# Mutating a nanobody against thioredoxin

The target, thioredoxin: MVHKVAKKAEFDSILKSHERVAVDFTATWCGPCKMIGPKFEKLAEKYSSIKFIKVDVDENSETSEAHGISAMPTFKFFKNGLEVDKLVGANEGELDKRLLNLASL

The starting nanobody, numbered sequentially rather than by an antibody scheme: QLQLVESGGGLVQAGGSLRLSCTASGSADEMGWFRQGPGKEREFVASIYWSSGTTYYADSVKGRFTISRDNAKNTLYLQMNSLKSEDTAVYYCAALTRINPLSVKLHWGKGTRVTVSS

Computed backbone of the complex, before any changes:
Amino acid sequence: MVHKVAKKAEFDSILKSHERVAVDFTATWCGPCKMIGPKFEKLAEKYSSIKFIKVDVDENSETSEAHGISAMPTFKFFKNGLEVDKLVGANEGELDKRLLNLASL
Amino acid sequence: QLQLVESGGGLVQAGGSLRLSCTASGSADEMGWFRQGPGKEREFVASIYWSSGTTYYADSVKGRFTISRDNAKNTLYLQMNSLKSEDTAVYYCAALTRINPLSVKLHWGKGTRVTVSS
Repeated sequence: MVHKVAKKAEFDSILKSHERVAVDFTATWCGPCKMIGPKFEKLAEKYSSIKFIKVDVDENSETSEAHGISAMPTFKFFKNGLEVDKLVGANEGELDKRLLNLASL
Repeated sequence: QLQLVESGGGLVQAGGSLRLSCTASGSADEMGWFRQGPGKEREFVASIYWSSGTTYYADSVKGRFTISRDNAKNTLYLQMNSLKSEDTAVYYCAALTRINPLSVKLHWGKGTRVTVSS
């Protein structure tokens, strides 16, 4: 199950302690987010070298504001604490493609 | 560029009622209310799907608050009854607009303050 990060301090700590991080910026009332969420959970099993987390933008607004989130779902991909890619929208094929690329960096 | 303008906040005694309004400058697919109490995280209060009228409520407000809409005026309402001191918060209007079938944009109003005194 993908860990929901409720505080910015925890989010920042995860970026420092994991080489590869994939983040689902989501909201409970967002239809496309609900559609892709289970697929993101499944992909977490496929890419064991990547730390998968999620941020509820309504609950953890400090983190979402710091990362410029204005559309949902937004996926961000981090290598050694730095953002290396972004995907806006519930596109499973593009999500898998971006995760494959992150795993190879 | 969807603008959301809240009104109706104020000071009210516990047990009282207050009605919040939020006028949108255009169409939205879903609208709702969130609130942020002193020292707390922002939390969901209620939402309504604009086309179907289907509503959702946080457990803490069920039976006391009613969300509704006026399609002709692009206006969202929150009727708050049996108010408690713990309902004291800044109440934010929020809207979701569809960018495409796979993504939505979130819009926030500036908020309206509700203070419930004993």

All structures and changes in binding described here came from computation, not from measurement.

1. In simulations of the complex, the L106R mutant was predicted to bind more favorably than its parent, the starting design. Leucine had rested against target W29 and M72. Arginine kept those contacts and added a salt bridge to target D58, the likely source of the gain, since its long stem can pack while its charged tip pairs with an acid. L106R was carried forward.

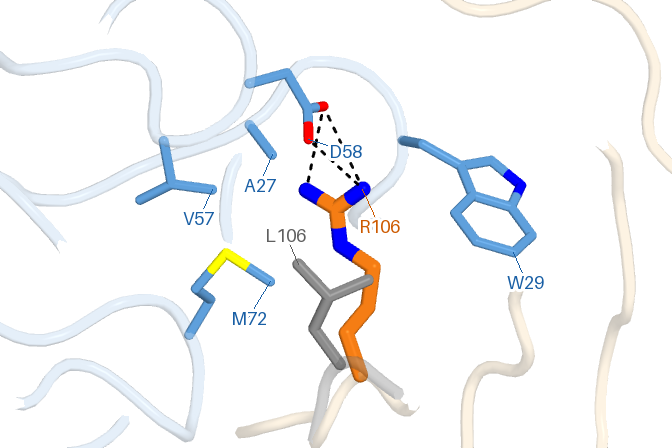
L106R near target W29, D58 and M72, with the old side chain gray, the new one orange and target residues blue. Here and below, any dashes link polar atoms that lie close in one sampled model; the text goes by what most predictions agree on, which may be fewer bonds.

2. E30A/Y49F was likely a large improvement. Alanine gave up the glutamate's hydrogen bond to target W29 but still touched that residue. Y49 had made no lasting contact, whereas F49 settled against target W29, C30 and K34. Binder R98 also reached target P32. Removing polar groups may have let the surfaces fit together better, though neither mutation could be credited alone. This mutant became the parent.

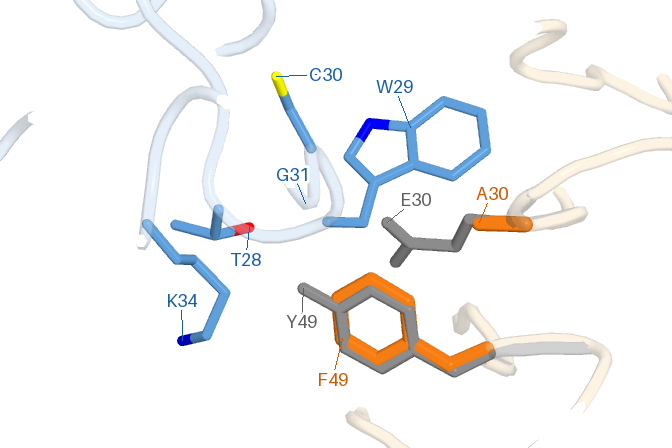
E30A/Y49F near target W29, C30 and K34, with the old binder laid onto the new pose.

3. F49Y/R106L probably impaired binding severely. Tyrosine touched target K34 but lost the phenylalanine's contacts with W29 and C30, while leucine lay against target W29 and M72 without the salt bridge to D58. Either reversion could have been costly, and the parent was kept.

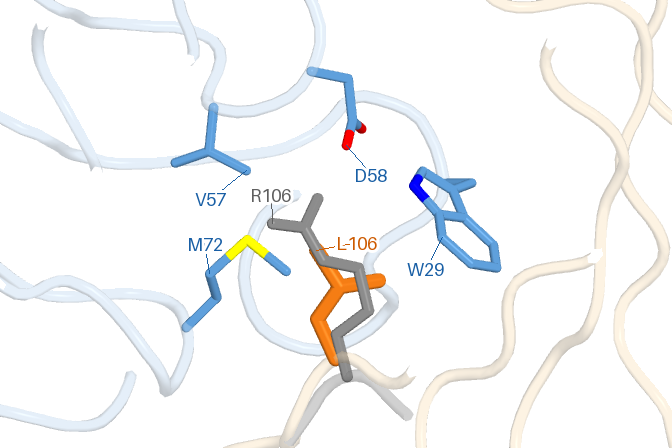
R106L near target W29, V57, D58 and M72.

4. Under S47G/S103D, the predicted affinity moved sharply downward. Glycine, having no side chain, lost the contact of S47 with target W29. S103 had only grazed the target, whereas aspartate pressed against target V88 and G89. Both the lost packing and a charge placed beside nonpolar surface were plausible causes. Neither mutation was retained.

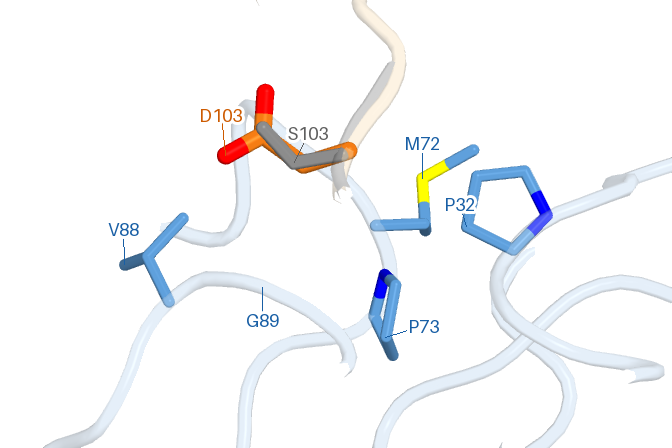
S103D near target P73, V88 and G89.

5. Relative to the parent, R106W greatly weakened the modelled association. Arginine had lain along target W29 and paired with D58, a salt bridge that tryptophan cannot form. The mutant could not be placed reliably on the target, so there were no new contacts to interpret, and it was discarded.

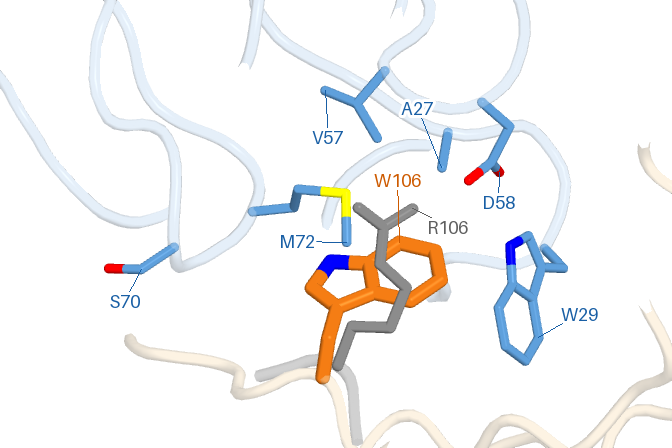
R106W laid onto the parent's pose, near target W29, D58 and M72.

6. With L96W, the binder's computed hold on the target loosened greatly. Leucine had touched target W29 and C30; tryptophan kept W29, left C30 and spread across S70, A71 and M72. The wider contact did not help, perhaps because this site suited the size and shape of leucine. L96 stayed.

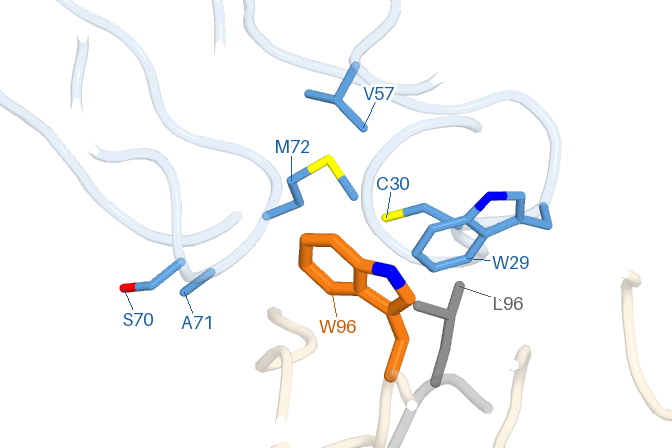
L96W near target W29, C30, S70, A71 and M72.

7. In simulations, the L96M/R98T mutant was computed to bind far less favorably than the parent. Methionine remained on target W29 but exchanged C30 for M72, and the short threonine lost the arginine's contact with target P32. Either loss along this stretch of the target might have mattered. The pair was dropped.

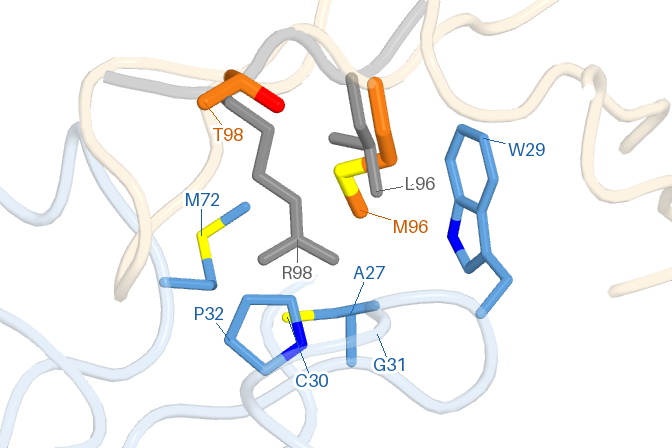
L96M/R98T near target W29, C30, P32 and M72.

8. L96I/L102K was likely a major setback, and no dependable model of its complex emerged. In the parent, L96 had touched target W29 and C30, while L102 had covered target G89, A90 and N91 and made a backbone hydrogen bond with A90. Isoleucine's different branching or lysine's charge could have disturbed these fits. Both leucines were kept.

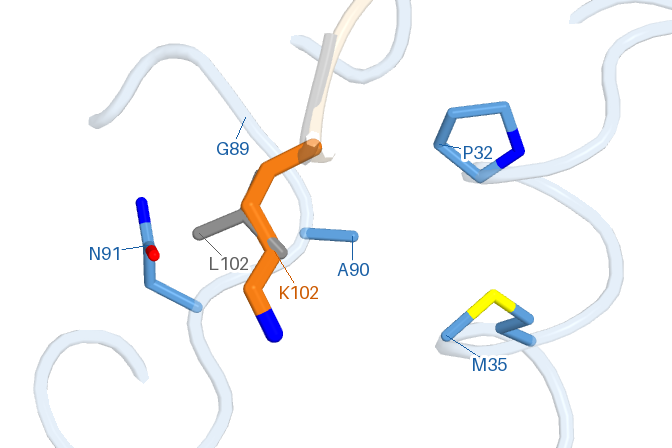
L102K near target G89, A90 and N91.

9. R106Y probably impaired binding. Tyrosine made hydrogen bonds to target W29 and D58 and lay against W29, V57 and M72, but the salt bridge was gone. The loss was milder than with tryptophan, suggesting that a neutral hydrogen bond to D58 partly replaced the charge pair. The parent remained unchanged.

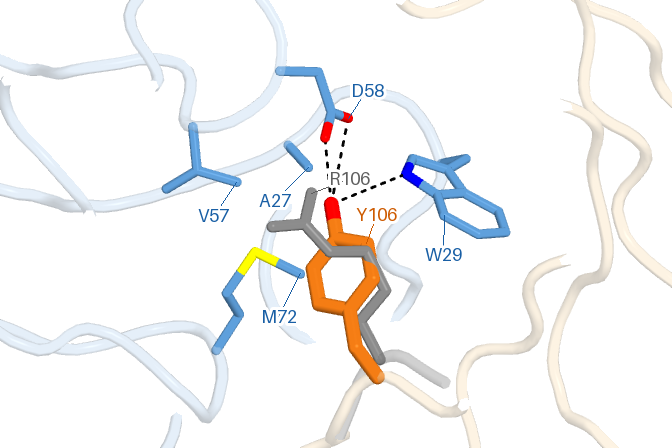
R106Y near target W29, V57, D58 and M72.

10. Under R106L, the expected affinity fell steeply. Leucine still touched target W29 and gained a backbone hydrogen bond with target S70, but it could not pair with D58. This reversion was thus enough for a large loss, which left the cost of F49Y in mutant 3 unresolved. Arginine stayed, having outperformed leucine, tryptophan and tyrosine, probably through its charge.

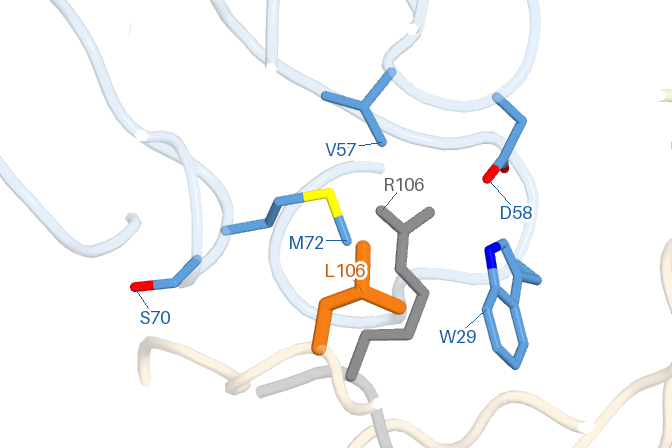
R106L near target W29, D58 and S70.

11. Relative to the parent, A94I/R98M was predicted to weaken the association greatly. A94 had sat against target W29, and R98 against target P32. Isoleucine may have crowded the tryptophan, but the mutant's placement was too uncertain to show this or to separate it from the effect of methionine. Neither mutation was adopted.

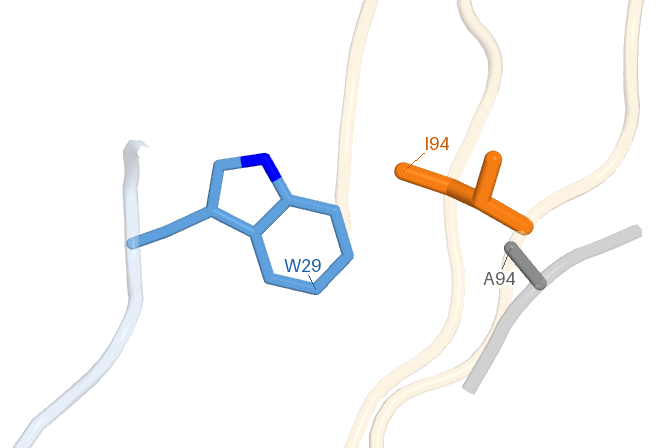
A94I beside target W29.

12. With A30S/K105E, the modelled hold on the target tightened. Alanine had simply rested on target W29, whereas serine formed a hydrogen bond to its backbone. K105 had skimmed target S70, and E105 likewise only brushed S70 and A71. Binder L96 also gained contact with target M72. The new hydrogen bond was a plausible explanation, although the mutations were not tested separately. This mutant became the parent.

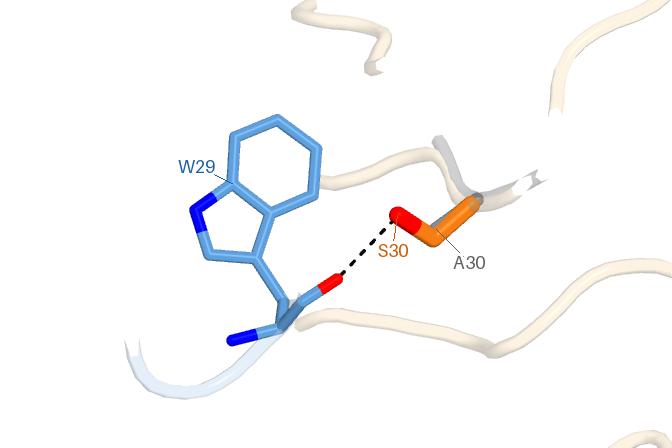
A30S beside target W29.

13. In simulations of the complex, the L96N/E105R mutant was predicted to bind less favorably than the new parent. Asparagine stayed on target W29 and hydrogen-bonded to its backbone, but lost the leucine's contacts with C30 and M72. Arginine turned a glancing contact with target S70 into a hydrogen bond. The added polar bonds apparently did not repay the lost nonpolar packing, though the charge reversal may also have contributed. The mutant was set aside.

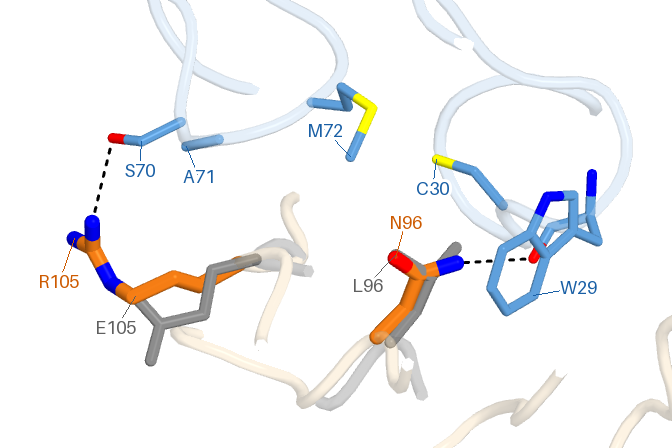
L96N/E105R near target W29, C30, S70 and M72.

14. S103R was likely a setback. Serine had lightly brushed target P32, M72, P73, V88 and G89, while arginine leaned on V88. The contacts gave no clear reason for the loss, although a large, charged side chain may have been ill suited to this mostly nonpolar patch. S103 was retained.

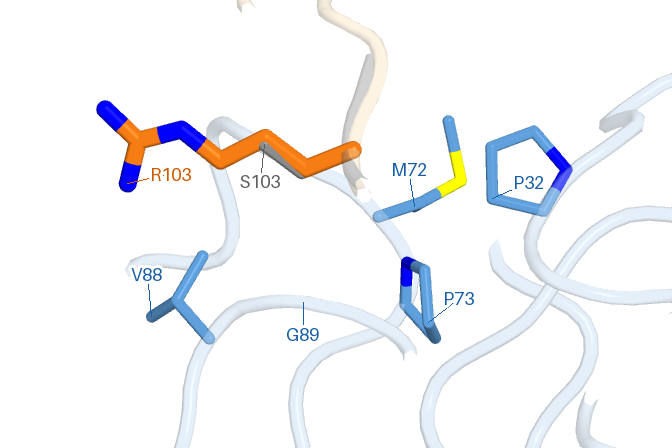
S103R near target P32, M72, P73, V88 and G89.

15. S47R probably impaired binding greatly. Arginine touched target W29 as serine had, but binder F49 lost target C30 and binder L96 lost target M72. The longer side chain may have disturbed its neighbors' packing while preserving its own contact. The parent stood.

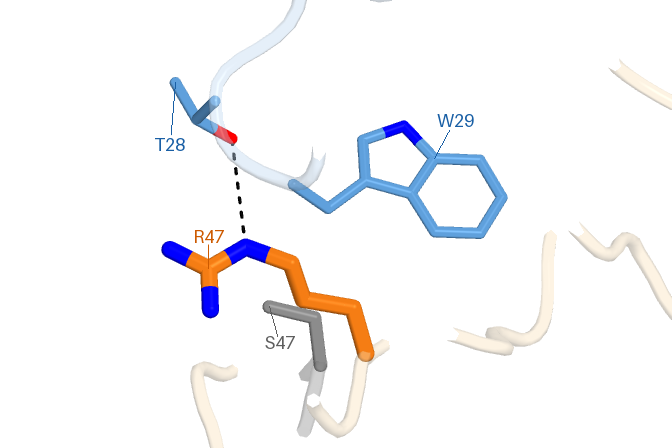
S47R near target T28 and W29.

16. Under R98S/V104I, the computed affinity dropped sharply. Serine lost the arginine's contact with target P32. Isoleucine kept the valine's contacts with target C30, P32 and M72, including the backbone hydrogen bond to M72, yet binder F49 and L96 again parted from target C30 and M72, respectively. Either the shortening at position 98 or the extra bulk at 104 could have been responsible, and neither was kept.

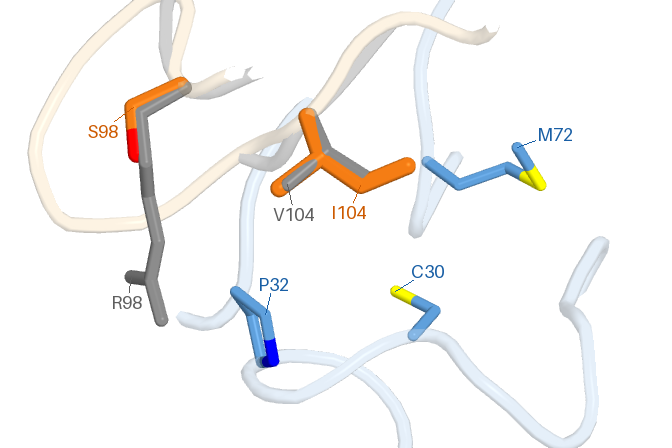
R98S/V104I near target C30, P32 and M72.

The best design was mutant 12, which carried E30S/Y49F/K105E/L106R relative to the start and was predicted to bind far better than the starting nanobody.

Its sequence: QLQLVESGGGLVQAGGSLRLSCTASGSADSMGWFRQGPGKEREFVASIFWSSGTTYYADSVKGRFTISRDNAKNTLYLQMNSLKSEDTAVYYCAALTRINPLSVERHWGKGTRVTVSS

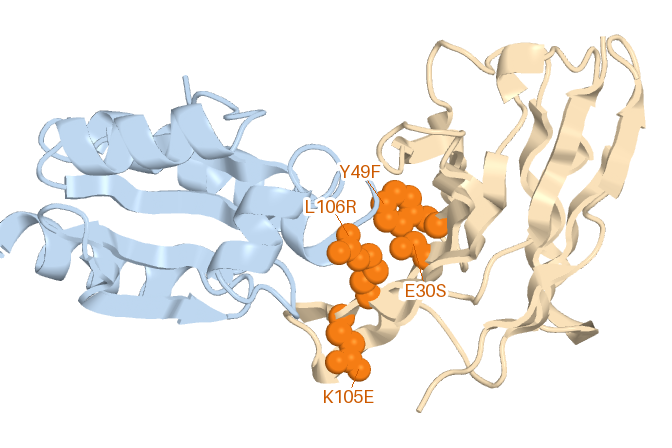
The final complex, with the target pale blue, the binder pale orange and the side chains that differ from the start as orange spheres.

Overall, the predictions favored a binder that surrounded target W29, here with F34, S47, F49, A94, L96 and R106. The clearest preference was for arginine at binder position 106, where it could both lie along that tryptophan and pair with target D58. Phenylalanine at 49 and a small residue at 30, finally a serine bonded to the target backbone, belonged to favored mutants, although each arrived with another mutation. Binder L102 and V104 extended the interface through nonpolar packing and backbone hydrogen bonds to target A90 and M72, respectively, while E105 stayed at the fringe.

The predictions also favored keeping leucine at binder position 96 and serine at 47 and 103. Every mutant that replaced binder R98, which rested on target P32, fared much worse, but like the changes at A94, L102 and V104, these replacements were never tested alone. The best-supported things to avoid were losing the charge pair with target D58 and putting bulky side chains at binder positions 47, 96 or 103, even when they made new contacts.